# Mutating a minibinder against a fructose-specific EIIA protein

The target was the fructose-specific EIIA component of a phosphotransferase system from Bacillota, a system that couples sugar uptake to phosphorylation.

Target sequence: MAMFTINNMNMNLEGHTQAEILVSLAELATSLNLVVDRDSLVKDYQEREQESTTGFGNGIAIPHAKSNNVKTAAILFGRSTTDIEWQSLDGKPVNTFISLLVPANEGDVHLKLLAQLSRKLVHQDFVEILKRGDTREVLEIINQAIS

Starting binder, 71 residues: MKKVLKILEEVEKEFSEEMSEEDKKALKNIIRLVKEGKVNKKQVKELIKKNMGKEDEYGKLIRRASFFLLQ

Modelled complex:
Amino acid sequence: MAMFTINNMNMNLEGHTQAEILVSLAELATSLNLVVDRDSLVKDYQEREQESTTGFGNGIAIPHAKSNNVKTAAILFGRSTTDIEWQSLDGKPVNTFISLLVPANEGDVHLKLLAQLSRKLVHQDFVEILKRGDTREVLEIINQAIS
Amino acid sequence: MKKVLKILEEVEKEFSEEMSEEDKKALKNIIRLVKEGKVNKKQVKELIKKNMGKEDEYGKLIRRASFFLLQ
């Protein structure tokens, strides 16, 4: 089962706050049958955000959860219509989201995927495709990053 | 601290070909201190902030990625 397909993408996420975006991502995950239920994933996302920001910078956030509520490892991608405050590491708002969902017992997979994504996020050409690329371009570069 | 060590080793694995020699040396030293049990997670973050990403803007981004992974 592929971790990231075109169905995992929503190029027009609903929401104008962090909380609303996390709900929209959880709704997407639920519609794909990736999680036990929406509200449990929202809580997982919020608990993770309380530990430290998932705002990487350059307009990108990586809301993620390693949880018993996640049935199968997956990546979601989304863009908001407005800039969202995320207390990012560079102090700037975000509008582009790569969400990583991993079952609780797959901690090694979780770390590997976060590191692979982080490595790519230091490259401006990768970030520009995430922010402005079409669906096919984003699908391709994310799958290349996690291969 | 086993989790911190795994994170630092993953950073070394993923970023080493793109790191300056100074940043590679700093990271190897931090990994050694963790293996020797001489530093905690807070001290690791402080060492990264103090000793990595001083050479150029790309190094600053690698430091950010390391910080992000360490939470």

The site combined a helical stretch of the target, running from D108 toward H123, with neighboring loops bearing T54, F56 and L89. The binder approached it with helices 1 and 4. None of these binders was made or assayed, so every structure and outcome is a prediction. Each candidate was built on the template, the best design up to that point, and compared with it.

## K6Q + A65I

This candidate ranked far lower, and no reliable bound arrangement emerged. In the template, binder K6 on helix 1 formed a salt bridge with target D108, and A65 on helix 4 sat against target F56. Glutamine removes the charge and isoleucine adds branched bulk, so either could have been responsible.

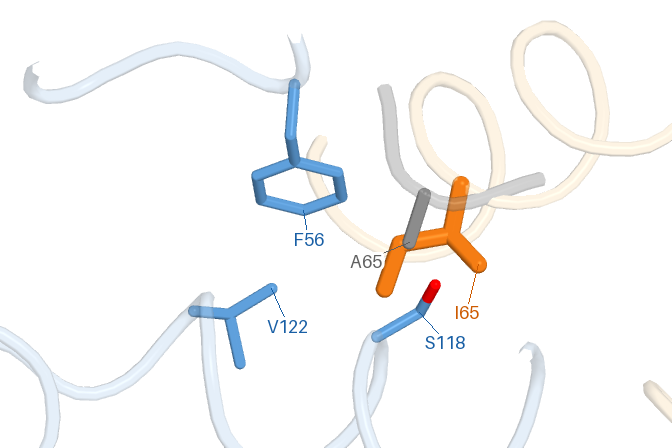
A65I beside target F56, S118 and V122, with the old side chain in gray, the new one in orange and target residues in blue. Here and below, any dashes link polar atoms that lie close in one sampled model; the text counts only contacts that most of the models share.

## F67L

The ranking was essentially unchanged, and the template stayed. Neither side chain at this helix 4 position kept up contact with the target, consistent with the ring being dispensable here.

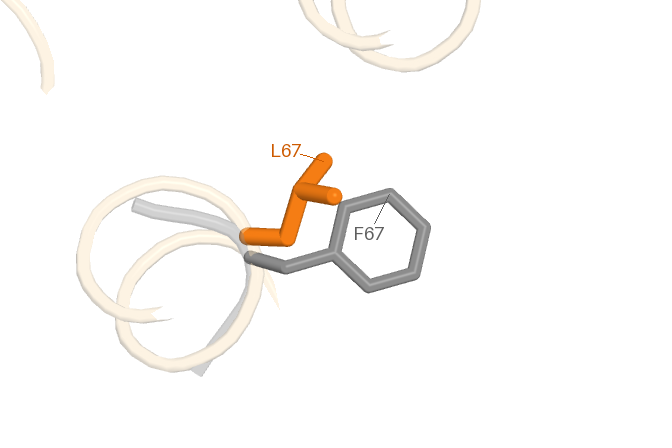
F67L, with no target residue near enough to be drawn.

## I7T + E10V

The pair ranked higher and became the template. On helix 1, T7 retained isoleucine's contact with target L111. V10 also touched L111, though it gave up the glutamate's contact with target A115. Elsewhere, binder E18 came to lie against target R119, and binder F15 left target V122. Valine plausibly suits a leucine neighbor better than a charged side chain does, but neither mutation was tried alone.

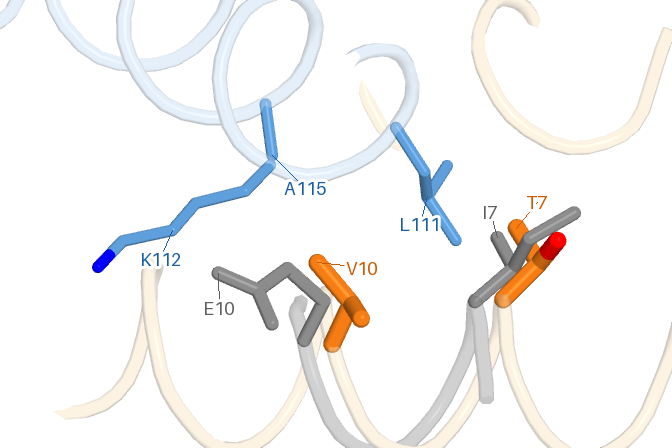
I7T and E10V near target L111, K112 and A115.

## R64V

Valine at this helix 4 position ranked far lower. Binder R64 had lain across target F56 and L89, whereas V64 reached only L89. Arginine's long side chain can cover an aromatic ring, and the short, branched valine probably could not replace it. Binder K3 also ended up near the like-charged target K66.

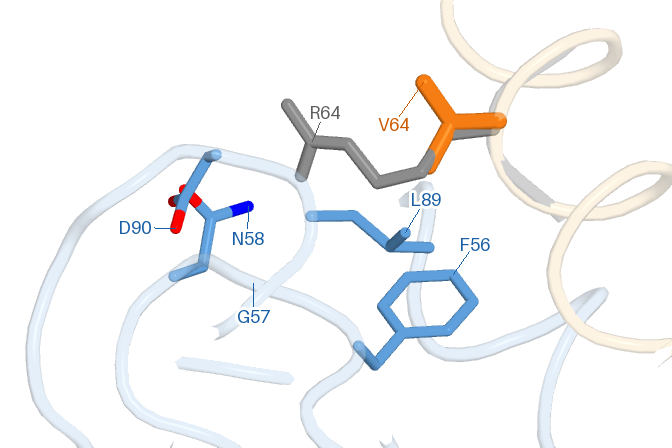
R64V with target F56, G57, N58, L89 and D90.

## F15L

This mutation was expected to help and was carried forward. On helix 1, binder F15 had touched target S118 and R119. Leucine kept R119, while binder A65 picked up S118. The smaller hydrophobic side chain may have let the binder settle more comfortably against the target helix.

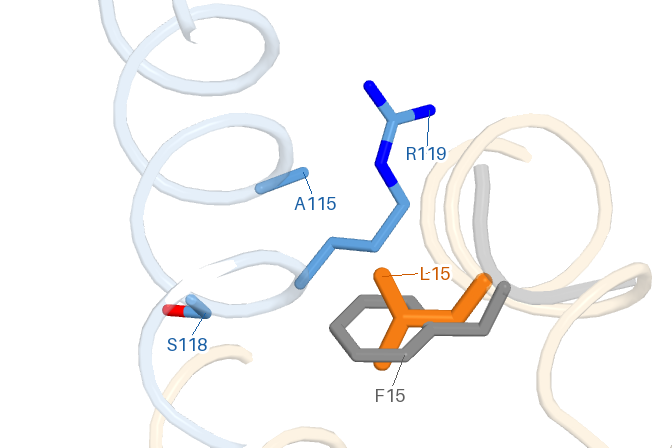
F15L next to target A115, S118 and R119.

## L61K

The candidate ranked level with the template and was not kept. Lysine on helix 4 preserved leucine's contact with target V122, presumably through its hydrocarbon stem. Binder R64 traded its side-on contact with target F56 for a hydrogen bond to that residue's backbone, and binder L69 lost target S118.

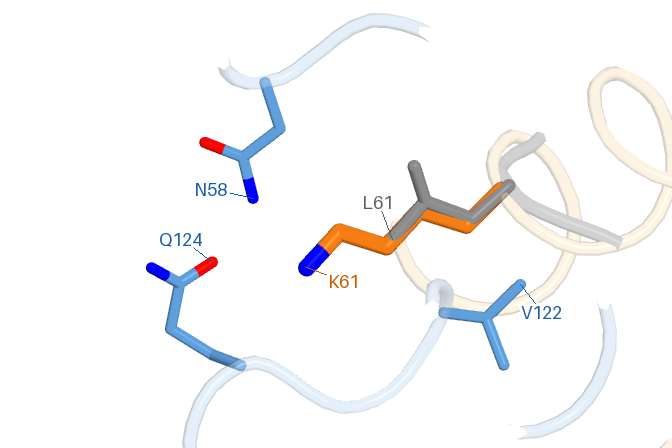
L61K among target N58, V122 and Q124.

## E18K + F67L

Together these were expected to hurt. Binder E18 on helix 1 had rested against target R119 and hydrogen bonded to target H123, and lysine kept only the hydrogen bond. Binder F67 touched target L89 in this template, a contact that leucine lacked. A positive charge beside R119 was the likelier cause, since F67L had been neutral on an earlier template.

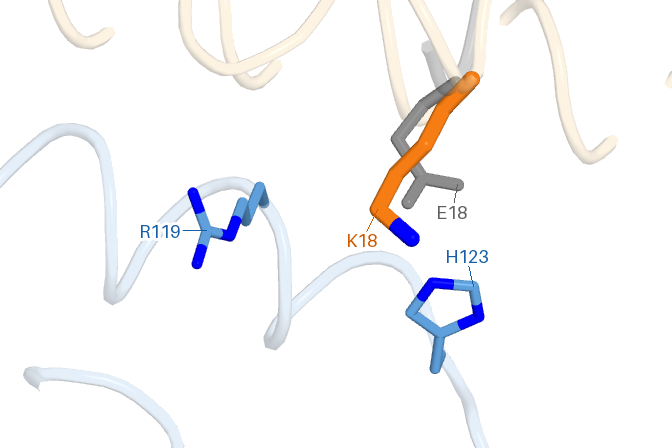
E18K beside target R119 and H123.

## E17D

Shortening this helix 1 acid left the ranking about where it was, so E17 stayed. Aspartate formed a salt bridge with target R119, where glutamate had made no lasting contact, while binder L69 lost target S118. An added ion pair did not by itself mean a better design.

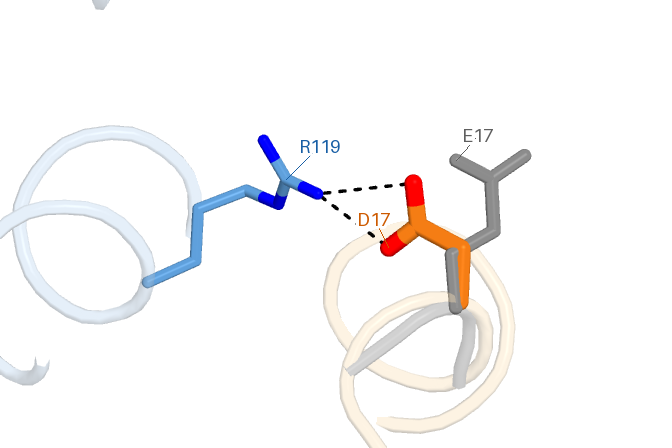
E17D and target R119.

## L15F + N29E + V34A + A65L

This combination ranked far lower, with no dependable placement on the target. Binder L15 had touched target R119, and A65 had touched target F56 and S118. N29 and V34 lay on helix 2, outside the interface. Both candidates that enlarged A65 lost a clear binding mode, which suggested a tight space, although both carried other mutations.

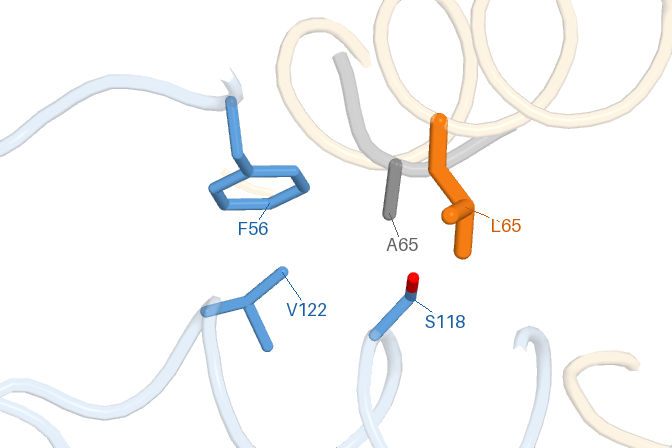
A65L facing target F56, S118 and V122.

## E14R + R64Q

The two mutations were expected to hurt badly. On helix 1, R14 kept the contact with target A115 but brought positive charge close to target K112. Binder R64 had touched target F56, L89 and D90. Glutamine kept L89 and hydrogen bonded to the F56 backbone, but did not reach D90. Charge repulsion and poorer coverage of the loops could both have contributed.

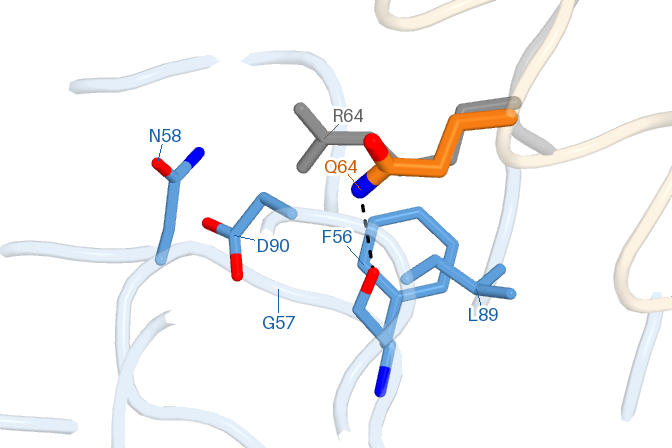
R64Q with target F56, G57, N58, L89 and D90.

## K6R + L69A

This candidate fell far below the template in rank. Binder R6 preserved the salt bridge with target D108 and added contact with target L111. On helix 4, L69 had filled the space against target L114, A115 and S118, but alanine only grazed L114. Binder Y58 also lost target V122. The missing hydrophobic bulk at 69 seemed the more likely cause.

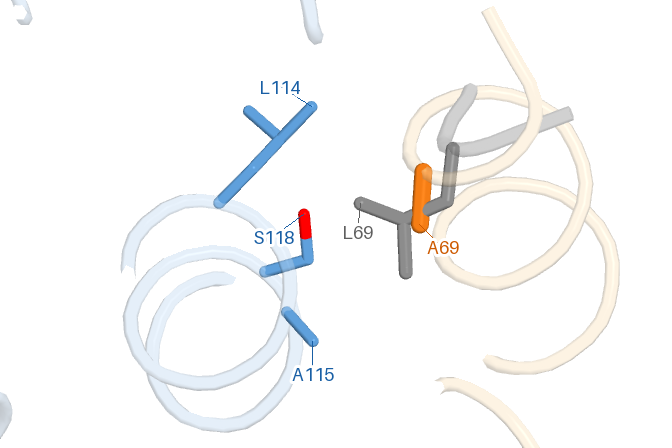
L69A opposite target L114, A115 and S118.

## R64K

Lysine ranked lower than arginine. It only brushed target L89, where binder R64 had reached target F56, L89 and D90, and binder F67 lost L89 too. Positive charge alone evidently did not suffice in this template, perhaps because lysine lacks arginine's broad, flat end.

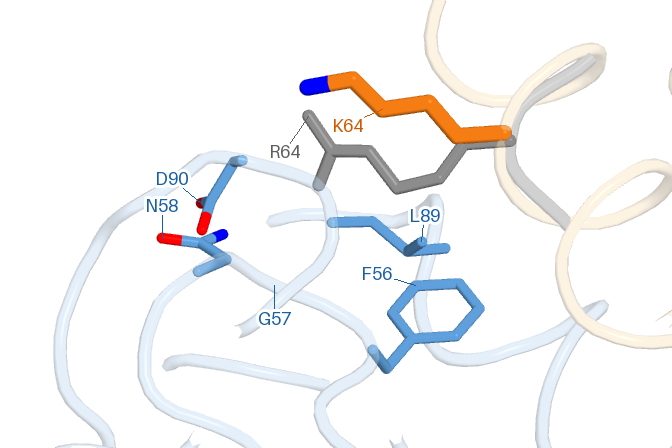
R64K near target F56, G57, N58, L89 and D90.

## E18R

This charge reversal was expected to hurt severely. Binder R18 still touched target R119 and hydrogen bonded to target H123, but it placed a positive charge near target R119 and K120. Along with the earlier E18K candidate, this pointed to electrostatic repulsion that the retained contacts could not offset.

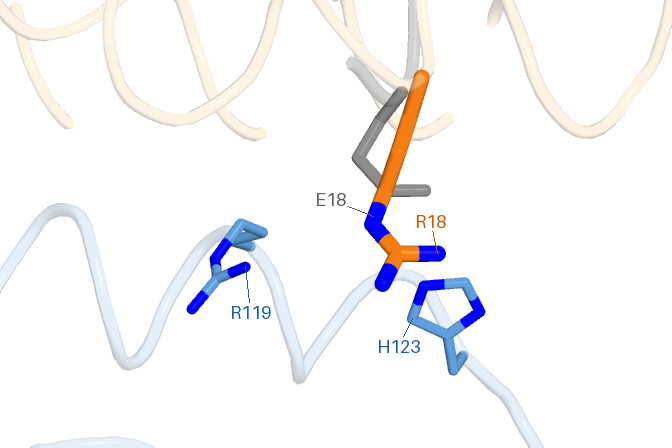
E18R alongside target R119 and H123.

## F68L + Q71I

The pair ranked much lower. Binder F68 on helix 4 had nestled among target T54, F56, I62 and L89. Leucine lost L89, though it gained a backbone hydrogen bond with target R48. Binder Q71, at the C-terminus, had touched target S52 and hydrogen bonded to the T53 backbone, whereas isoleucine lay against R48 instead. Binder A65, F67 and L69 also lost contacts. An underfilled pocket or the lost polar anchor might have shifted the helix.

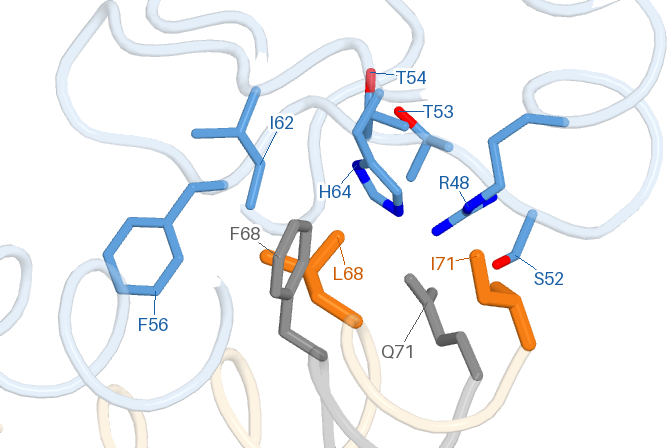
F68L and Q71I with target R48, S52, T53, T54, F56, I62 and H64.

## Y58H

Histidine ranked higher and entered the template. Binder Y58 on helix 4 had leaned on target V122 and H123, while H58 only skimmed them, and binder L69 lost target S118. The contacts did not explain the improvement.

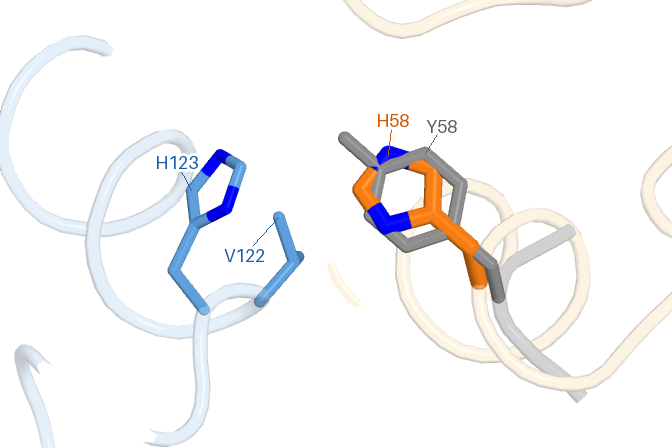
Y58H by target V122 and H123.

## S16G + I48V + R64K + F68W

This set was expected to help and became the template. Binder W68 kept phenylalanine's contacts with target T54, F56, I62 and L89, extended to target H64 and L114, and hydrogen bonded to the backbone of target G55. Binder K64 gave up arginine's contacts with target F56 and L89 and its salt bridge with target D90. Binder positions 16 and 48 stayed out of the interface.

Tryptophan's larger ring and its NH donor offered the likeliest explanation, especially as R64K alone had ranked lower. F68W was never isolated, however.

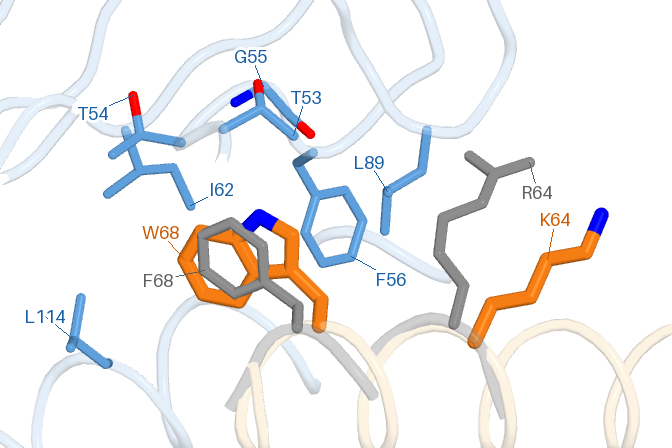
F68W and R64K with target T53, T54, G55, F56, I62, L89 and L114.

## E17D + N29E

These mutations ranked far lower. Binder E17 now formed a salt bridge with target R119, and aspartate preserved it. Position 29 on helix 2 remained clear of the target, yet binder W68 lost its hydrogen bond to target G55. E17D had been neutral earlier and N29E had appeared in another low-ranking candidate, which cast some suspicion on N29E, but the local contacts gave no clear reason.

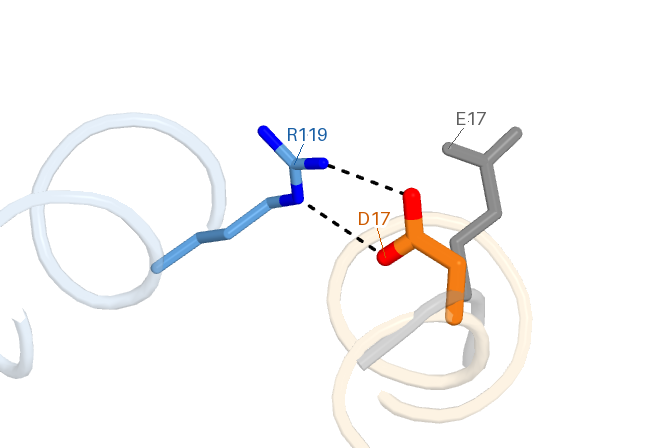
E17D next to target R119.

## E22N

No appreciable effect was expected, and the template was retained. Neither residue at this helix 2 position engaged the target, so removing the charge probably mattered little.

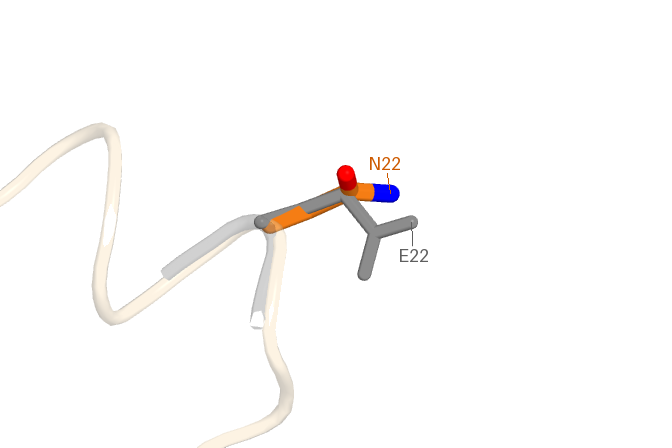
E22N, with no target residue within drawing range.

## V11A + L15M + H58L + L61A

This candidate was expected to hurt considerably. Binder M15 kept target R119 but exchanged A115 for S118. L58 only skimmed target V122 and H123, as histidine had, and A61 still touched V122. Position 11 made no sustained target contact. Binder W68 again lost its hydrogen bond to target G55. The alanines may have weakened the binder's own packing, but the individual effects could not be separated.

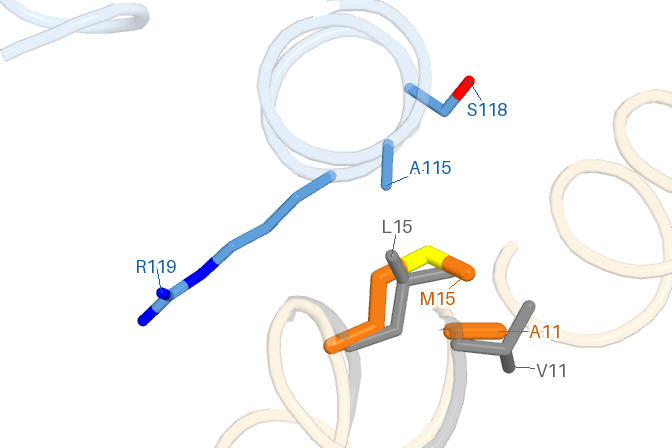
L15M and V11A near target A115, S118 and R119.

## The final design

The best design carried I7T + E10V + F15L + S16G + I48V + Y58H + R64K + F68W. It ranked far higher than the start, and its interface was predicted with confidence.

Final binder: MKKVLKTLEVVEKELGEEMSEEDKKALKNIIRLVKEGKVNKKQVKELVKKNMGKEDEHGKLIRKASFWLLQ

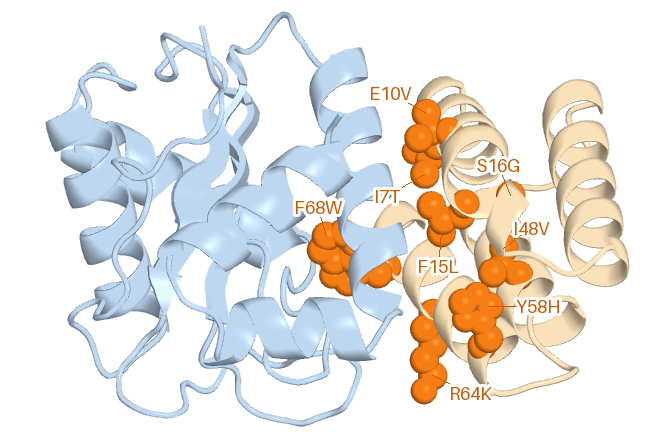
The final complex, with the target in pale blue, the binder in pale orange and side chains that differ from the start as orange spheres.

## What the target wants from a binder

On helix 4, the predictions favored a large aromatic residue at binder position 68, with tryptophan filling the pocket around target F56 and bonding to the G55 backbone. Around it, they favored a small A65 against target F56, a full-sized L69 against target L114 and A115, and a polar Q71 near target S52. Binder L61 and I62 covered target V122, and histidine was preferred to tyrosine at 58. Arginine was the best residue tried at 64 while F68 was present, though lysine was accommodated in the design with W68.

On helix 1, the predictions favored T7 and V10 as a pair against target L111, and leucine over phenylalanine at 15. The charges complemented the target's, with binder K6 facing target D108 and binder E17 and E18 facing target R119.

The clearest thing to avoid was positive charge at binder position 18. Candidates with arginine at 14, more bulk at 65, or less bulk at 68 or 69 also ranked far lower, though each carried other mutations that could have shared the blame.